Researcher: The target is the alkaline phosphatase synthesis transcriptional regulatory protein PhoP, from Planctomycetota.
Target sequence: MEIKKILIAEDNPGLARVLAFKFKSCGYTPVSCADGQLAWDAFQADQFAAVVSDQEMPNMTGVELCQHVRSVNPDIPLFLVTGRQLELANTDAVASLDLSQIFAKPFSPGNVVKAVEAAIVKCGASA
Starting binder sequence: SPEYAKLSPEKRRAALRFERFARERRLGSPEAERDFVEFLTDLFKVFSPEEAYRLASEVLDRYA

Predicted complex (target, then binder):
């Protein structure tokens, strides 16, 4: 069974729409949530191939969302997007999450989709 | 840029403003994210939604 849903947690509606457009144009089904709590609710209600989350969100940060996801799914590819990549990458919280990649802003939507595709393939091959 | 030469003046202005914003690589601060929303909104005033998203994605792919 091939899961095509990508969970996008991003409170900037312009960025969310650009990411969703790019994933959709590449054959995925994007599901966009404007904050981390909404994203966590959506994750629990459906099956996803990957999670792409902004770090800087109201109510629940991207790291907090990823911690919730890892509590129930150790293998799903997880991605963060942040304006503070180097500072975030050096935290203990991030080290424990087994993130596939952290992207700095600004980012190429095409490069994000390529990284997500590669991680989904690697995850399936390793399973 | 040659790809914008056939656009109406209003569409060309909006596209060039967004391209300049992307080249400056400021996205990641609160001020820059507000500007991104403003410039993206300007694209929607003159482009269809699909055209606006395609243009924004292509520009970010090129300069980010």
């Amino acid at each position: 069974m091939e899961i095509k849903k990508i969970l996008i947690a991003e409170d900037n509606p312009g960025l969310a729409r650009v990411l969703a457009f790019k994933f959709k144009s590449c054959g995925y089904t994007p599901v966009s949530c404007a904050d981390g709590q909404l994203a966590w609710d959506a994750f629990q209600a459906d099956q996803f191939a990957a999670v792409v989350s902004d770090q800087e969100m109201p109510n629940m940060t991207g790291v907090e969302l990823c911690q919730h996801v890892r509590s129930v799914n150790p293998d799903i590819p997880l991605f963060l997007v942040t304006g503070r990549q180097l500072e975030l990458a050096n935290t203990d919280a991030v080290a424990s999450l087994d993130l596939s990649q952290i992207f700095a802003k600004p980012f190429s939507p095409g490069n994000v989709v390529k990284a997500v595709e590669a991680a989904i393939v690697k995850c399936g091959a390793s399973a | 840029s040659p790809e914008y030469a056939k656009l109406s003046p209003e569409k060309r202005r909006a596209a060039l403003r967004f391209e300049r914003f992307a080249r400056e690589r400021r996205l990641g601060s609160p001020e820059a994210e507000r500007d991104f929303v403003e410039f993206l909104t300007d694209l929607f005033k003159v482009f269809s939604p699909e055209e606006a998203y395609r243009l924004a994605s292509e520009v970010l792919d090129r300069y980010a």
Everything said here about structure or binding is computed, not measured.

Researcher: Take the starting design as the current lead. What does p.Leu40Val/p.Arg54Gln do, with Leu40 on the binder's helix 2 and Arg54 on its helix 3?

Modeller: The variant is predicted to bind more weakly, so the starting design stays the lead. Neither protein is placed reliably on the target, before or after, so there are no trustworthy contacts to explain the drop. Valine is a shorter greasy side chain than leucine, and glutamine gives up arginine's positive charge, but the pair can't be separated.

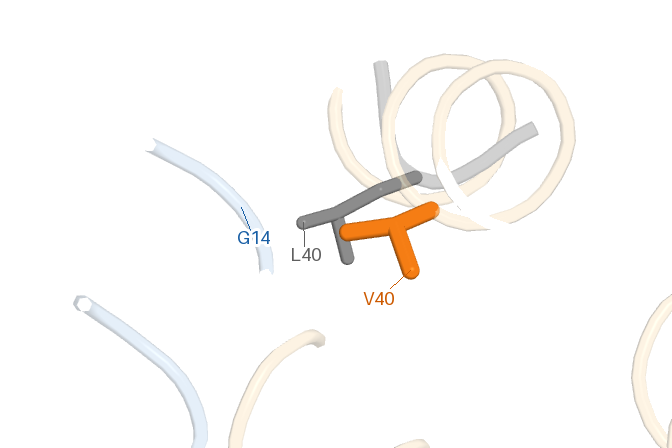
Close-up of the binder's p.Leu40Val replacement near target Gly14, with the old side chain in gray, the new one in orange and the target in blue. Throughout, dashed lines are the polar contacts of just the one model drawn; the text counts only contacts that most of the models share.

Researcher: And p.Arg25Asn/p.Leu40Ile, where Arg25 is in the loop after helix 1?

Modeller: Tolerated: predicted binding hardly changes, and the lead is kept. Asparagine removes a positive charge from the loop, while isoleucine keeps position 40 greasy and about the same size. The predicted placement is still unreliable, so the contacts say nothing about why.

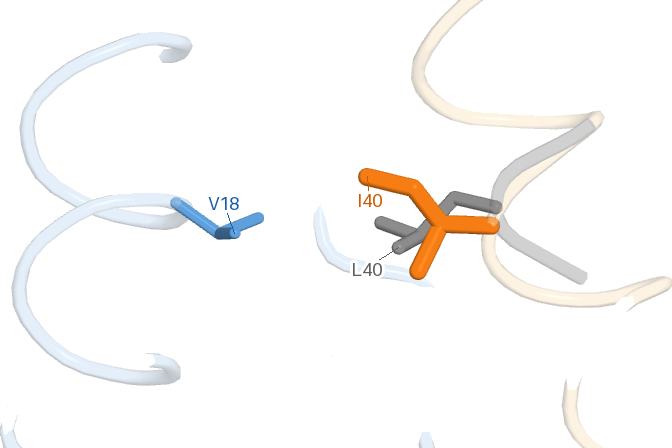
Close-up of p.Leu40Ile near target Val18, with the old binder laid onto the new pose.

Researcher: What about p.Glu33Asp/p.Ser57Phe, one replacement on helix 2 and one on helix 3?

Modeller: This variant is predicted to bind more weakly and isn't carried forward. Aspartate keeps the negative charge on a shorter side chain; phenylalanine swaps a small polar group for a large aromatic one. With no dependable pose on either side, the loss can't be assigned to one or the other.

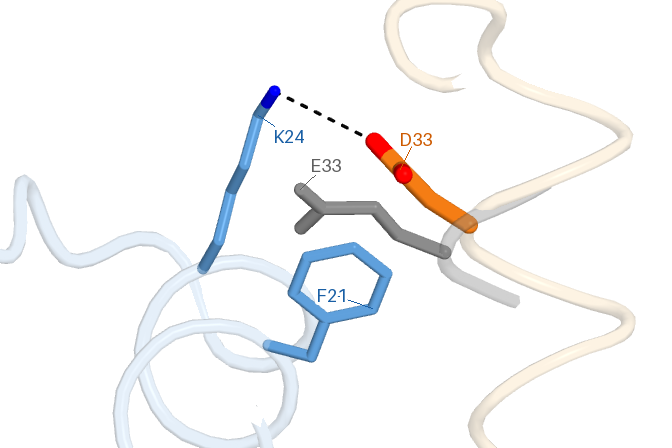
Close-up of p.Glu33Asp near target Phe21 and Lys24, with the old binder laid onto the new pose.

Researcher: Try the last residue of the chain alone: p.Ala64His.

Modeller: There is no real change in predicted binding, so the starting design remains the lead. Histidine is bigger and more polar than alanine, but without a reliable pose, what it does at the interface is unknown.

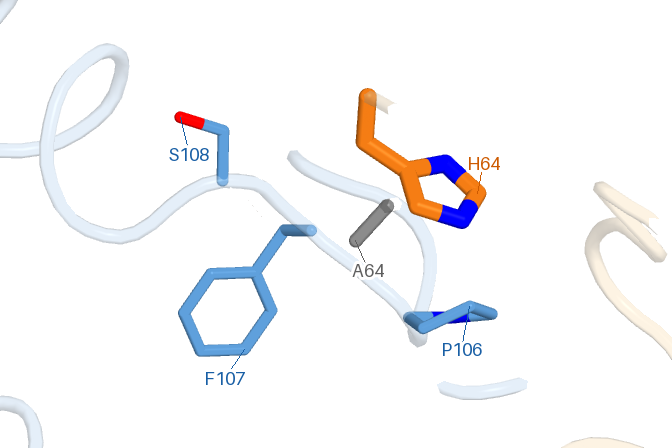
Close-up of p.Ala64His near target Pro106, Phe107 and Ser108.

Researcher: Does p.Glu33Lys/p.Ala64Val behave differently?

Modeller: It comes out level with the current lead and is set aside. Lysine reverses the charge at position 33, and valine adds a little greasy bulk at position 64. Again the pose is too uncertain to read a cause from it.

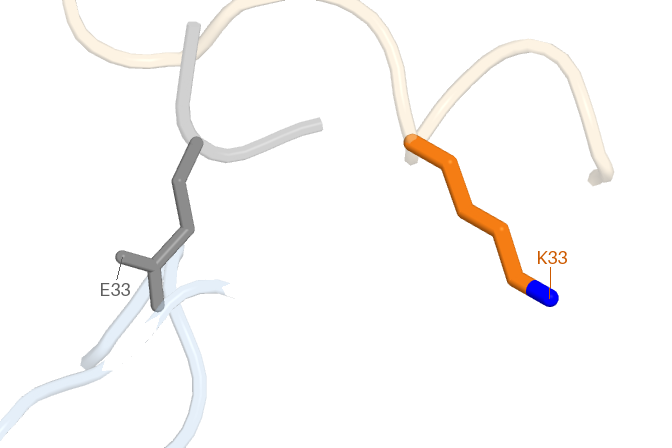
Close-up of p.Glu33Lys, with the old binder laid onto the new pose and no target residue close enough to be drawn.

Researcher: Now p.Leu27Pro/p.Glu33Ser, in the loop after helix 1 and at helix 2.

Modeller: The variant is predicted to bind more tightly and becomes the current lead. It is also the first with contacts worth reading: the binder's Pro27 lightly touches target Ala104, Lys105 and Pro106, and its Ser33 lightly touches target Gly83 and Lys105. Proline's rigidity may help hold the loop in place, but the two replacements arrive together, so neither can claim the gain.

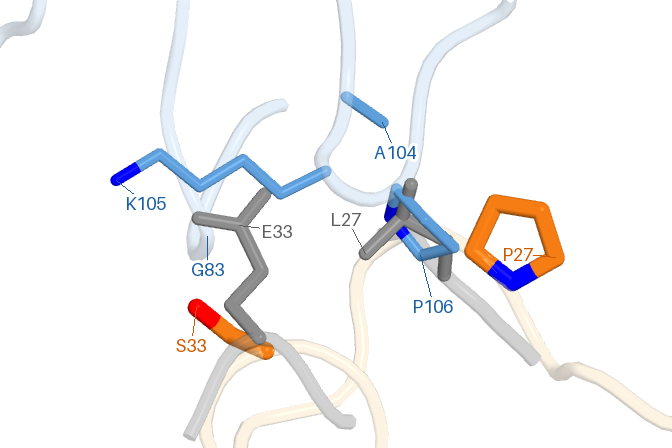
Close-up of p.Leu27Pro and p.Glu33Ser near target Gly83, Ala104, Lys105 and Pro106, with the old binder laid onto the new pose.

Researcher: On that lead, what happens with p.Arg25Ala?

Modeller: It is predicted to be advantageous, and the lead now carries Ala25. Both the old arginine and the new alanine rest against target Pro106, so that contact doesn't account for the gain. Elsewhere, the binder's Val37 now meets target Asn12, and its Ala64 meets target Phe107. One possible reason is that a small, uncharged residue lets the loop sit more comfortably beside proline.

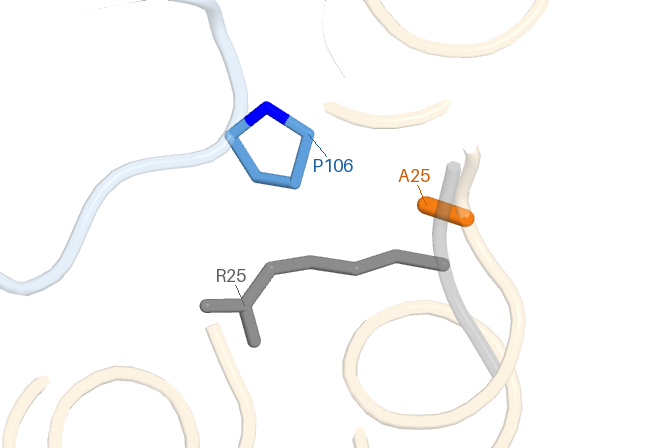
Close-up of p.Arg25Ala near target Pro106.

Researcher: Then p.Pro27Ile/p.Gly28Pro, two neighbours in the same loop?

Modeller: Predicted to be severely damaging; the lead stands. In the lead, Pro27 touches target Ala104, Lys105 and Pro106 lightly, and Gly28 shares a backbone-to-backbone hydrogen bond with target Lys105. In the variant the pose shifts, both positions lose steady contact, and the binder's Tyr53 leaves target Arg17. Proline at position 28 probably fits badly, since it is stiffer than glycine and has no backbone N–H, though the change at 27 may contribute.

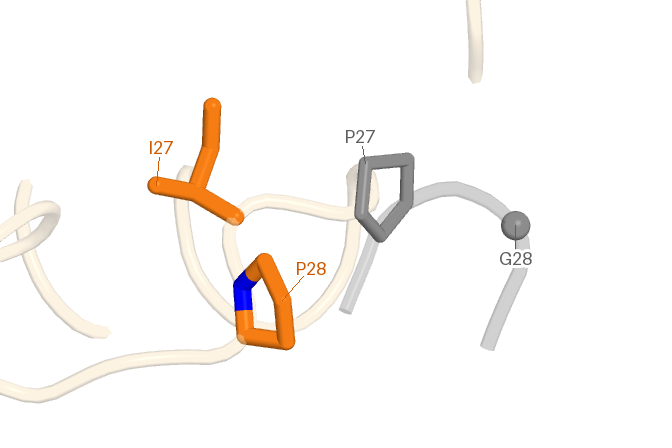
Close-up of p.Pro27Ile and p.Gly28Pro, with the old binder laid onto the new pose and no target residue close enough to be drawn.

Researcher: How about p.Leu60Tyr on helix 3?

Modeller: This replacement is predicted to bind far more weakly, and Leu60 is kept. The leucine lies against target Pro109; with tyrosine, the model no longer finds a reliable placement at all. The larger, partly polar ring is likely a poor match for the space leucine fills.

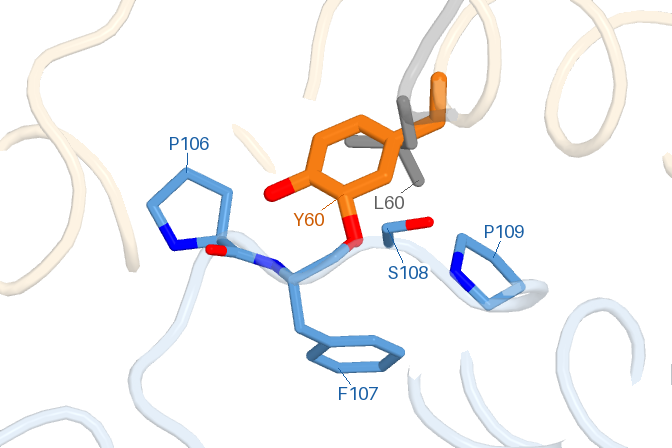
Close-up of p.Leu60Tyr near target Pro106, Phe107, Ser108 and Pro109.

Researcher: And p.Ala64Leu, back at the end of the chain?

Modeller: Predicted binding tightens, and Leu64 joins the lead. Alanine reaches only target Phe107, whereas leucine covers target Pro106, Phe107 and Ser108. The extra greasy surface is the likely benefit, and as the only replacement here, it can take the credit.

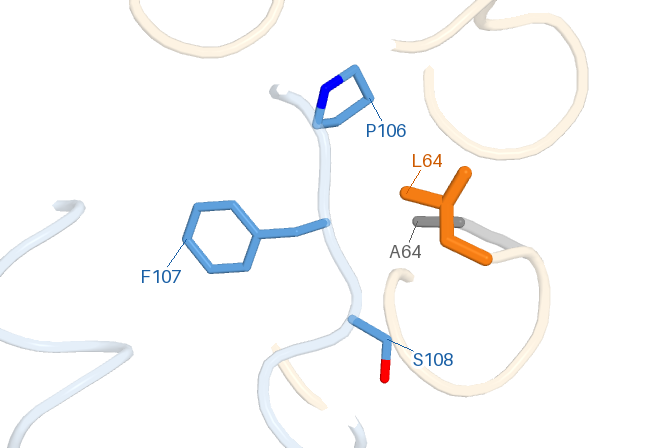
Close-up of p.Ala64Leu near target Pro106, Phe107 and Ser108.

Researcher: Position 40 again, this time p.Leu40Ser.

Modeller: Predicted to be strongly damaging, so the lead keeps its leucine. Leu40 nestles against target Gly14, Leu15 and Val18; serine has no steady contact there. Binder residues Phe36 and Phe44 also lose some of their contacts, with target Lys105 and Phe107 and with target Arg17 respectively. A small polar side chain presumably can't replace leucine's greasy contact.

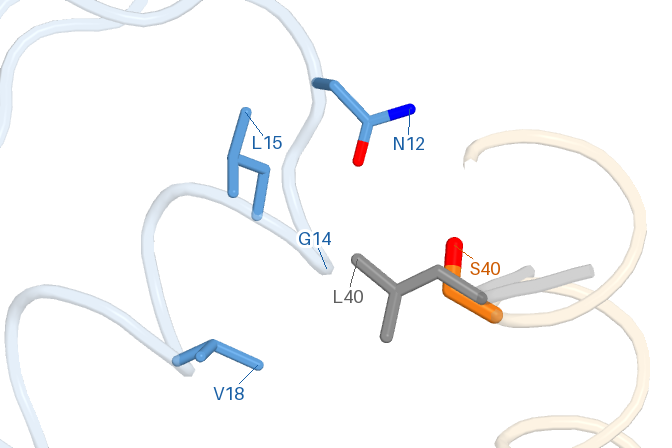
Close-up of p.Leu40Ser near target Asn12, Gly14, Leu15 and Val18.

Researcher: What does p.Phe36Tyr/p.Ala56Gly do, on helices 2 and 3?

Modeller: The variant is predicted to bind much more weakly and is dropped. Yet Tyr36 meets the same target residues as Phe36 did: Leu15, Lys105, Pro106 and Phe107. At position 56, only alanine's slight touch on target Val18 disappears. These contacts don't explain so large a loss, and the two replacements aren't tested apart.

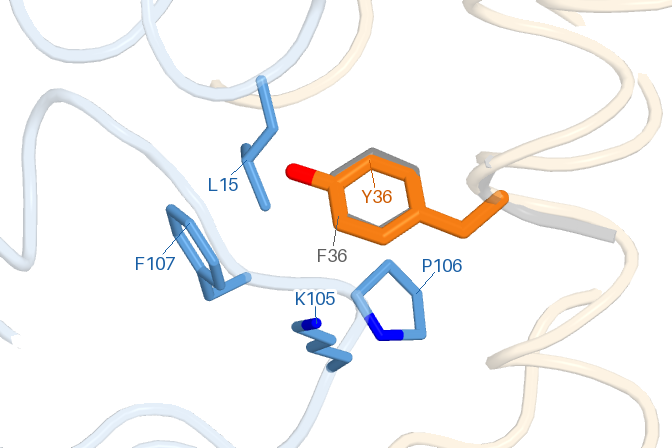
Close-up of p.Phe36Tyr near target Leu15, Lys105, Pro106 and Phe107.

Researcher: Consider p.Tyr53His/p.Leu64Lys, on helix 3 and at the chain's end.

Modeller: Tolerated, with no meaningful change in predicted binding, so the lead is unchanged. His53 keeps Tyr53's contacts with target Val18 and Phe21 and adds Arg17. Lys64 still lies along target Pro106, Phe107 and Ser108, perhaps because the long carbon chain of lysine can cover some of what leucine did.

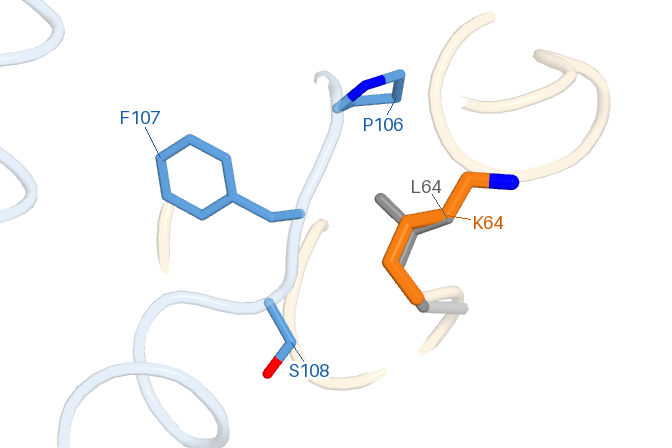
Close-up of p.Leu64Lys near target Pro106, Phe107 and Ser108.

Researcher: And p.Thr41Asn/p.Tyr53Glu, on helices 2 and 3?

Modeller: This one is predicted to bind far more tightly, and it becomes the current lead. Thr41 only brushes target Asn12, while Asn41 hydrogen-bonds to it. Glu53 keeps the contacts with target Val18 and Phe21 and forms a salt bridge with target Arg17, which the binder's Pro49 now meets too. Pairing opposite charges is a plausible source of the gain, but the shares of the two replacements remain unknown.

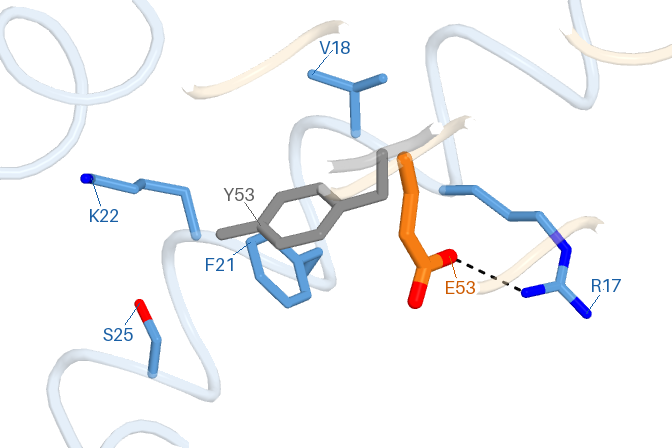
Close-up of p.Tyr53Glu near target Arg17, Val18, Phe21, Lys22 and Ser25.

Researcher: What about p.Phe21Tyr, on the binder's helix 1?

Modeller: Predicted binding stays level, and the lead keeps Phe21. Either aromatic ring rests on target Pro106, so the added hydroxyl seems to matter little.

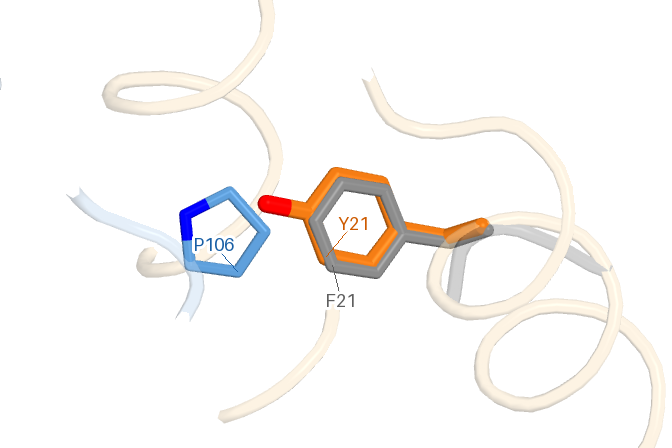
Close-up of the binder's p.Phe21Tyr near target Pro106.

Researcher: Next, p.Leu60Val/p.Asp61Ser, side by side on helix 3.

Modeller: Predicted to be highly damaging, and not carried forward. Asp61 has a salt bridge with target Lys22 and hydrogen bonds to target Ser108 and the backbone of Gly110; Ser61 merely grazes Ser108. Val60 still meets target Pro109, and Ser108 as well. Losing the negative charge is the likelier culprit, though the pair doesn't prove it. Leu64 also lets go of target Phe107 and Ser108.

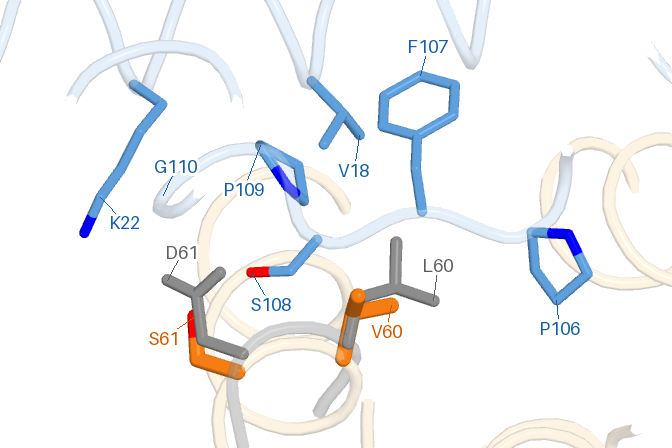
Close-up of p.Leu60Val and p.Asp61Ser near target Val18, Lys22, Pro106, Phe107, Ser108, Pro109 and Gly110.

Researcher: Does p.Phe44Thr/p.Ser57Phe fare any differently, on helices 2 and 3?

Modeller: It is predicted to bind far more weakly, leaving the lead as it was. Phe44 covers target Gly14, Arg17 and Val18, and Thr44 has no steady contact with any of them. Phe57 keeps Ser57's contact with target Phe21 and adds Lys22 and Pro109, which evidently doesn't make up for the loss. The missing aromatic bulk at position 44 probably weighs most.

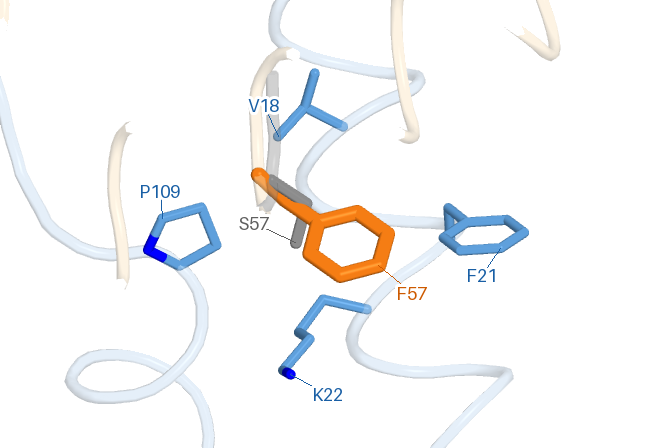
Close-up of p.Ser57Phe near target Val18, Phe21, Lys22 and Pro109.

Researcher: And p.Leu60Phe/p.Leu64Met?

Modeller: The variant is predicted to bind more weakly, so both leucines stay. Phe60 moves from target Pro109 to Pro106, while Met64 touches the same three residues as Leu64. That points to the bulkier ring at position 60, without settling it.

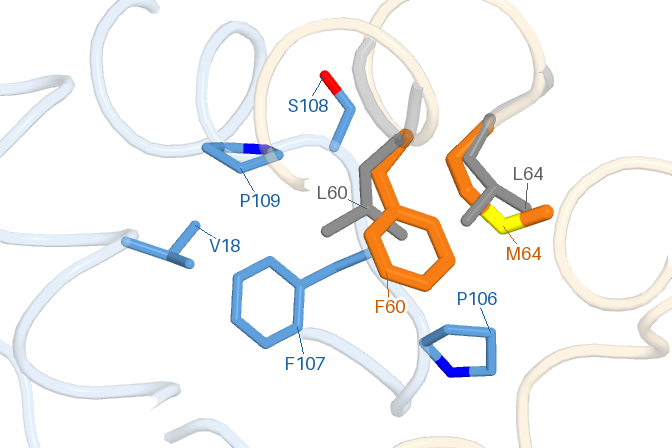
Close-up of p.Leu60Phe and p.Leu64Met near target Val18, Pro106, Phe107, Ser108 and Pro109.

Researcher: Which design is best overall, then?

Modeller: The lead that gained Asn41 and Glu53, which also carries Ala25, Pro27, Ser33 and Leu64. It is predicted to bind far more tightly than the starting design, with a confidently modelled interface.
Final binder sequence: SPEYAKLSPEKRRAALRFERFAREARPGSPEASRDFVEFLNDLFKVFSPEEAERLASEVLDRYL

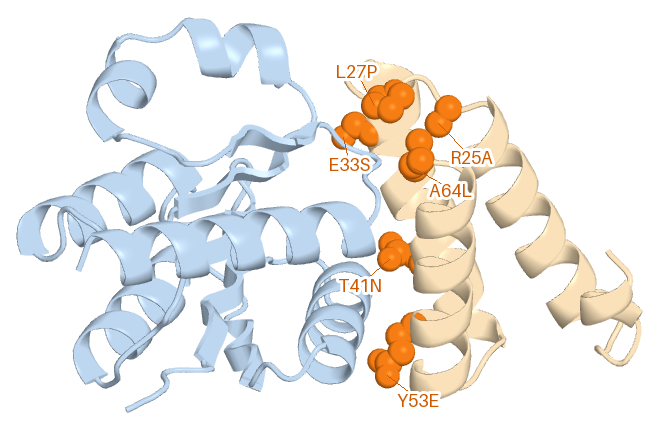
The whole final complex, with the target in pale blue, the binder in pale orange and the side chains that differ from the start as orange spheres.

Researcher: What does this target want from a binder?

Modeller: The predictions favor a greasy core flanked by matched charges. On helix 2, Leu40 and Phe44 cover the target around Gly14 to Val18, and Phe36 reaches from Leu15 to Phe107. Serine at 40 is clearly disfavored; threonine at 44 and tyrosine at 36 also sit in losing variants, but each alongside a second replacement.

On helix 3, leucine suits position 60 beside target Pro109: tyrosine fails alone, and valine and phenylalanine appear only in weaker pairs. At the chain's end, leucine improves on alanine, though lysine seems tolerated.

For charge, the predictions favor acids facing the target's basic residues: Glu53 toward Arg17 and Asp61 toward Lys22. Asn41 adds a hydrogen bond to target Asn12, with its own value untested.

In the loop, small Ala25 is favored over arginine, and Pro27 followed by Gly28 looks worth keeping, since changing both together is predicted to be very costly. The things to avoid are polar stand-ins for the core's greasy residues, an ill-fitting ring at position 60, and the loss of Asp61's charge.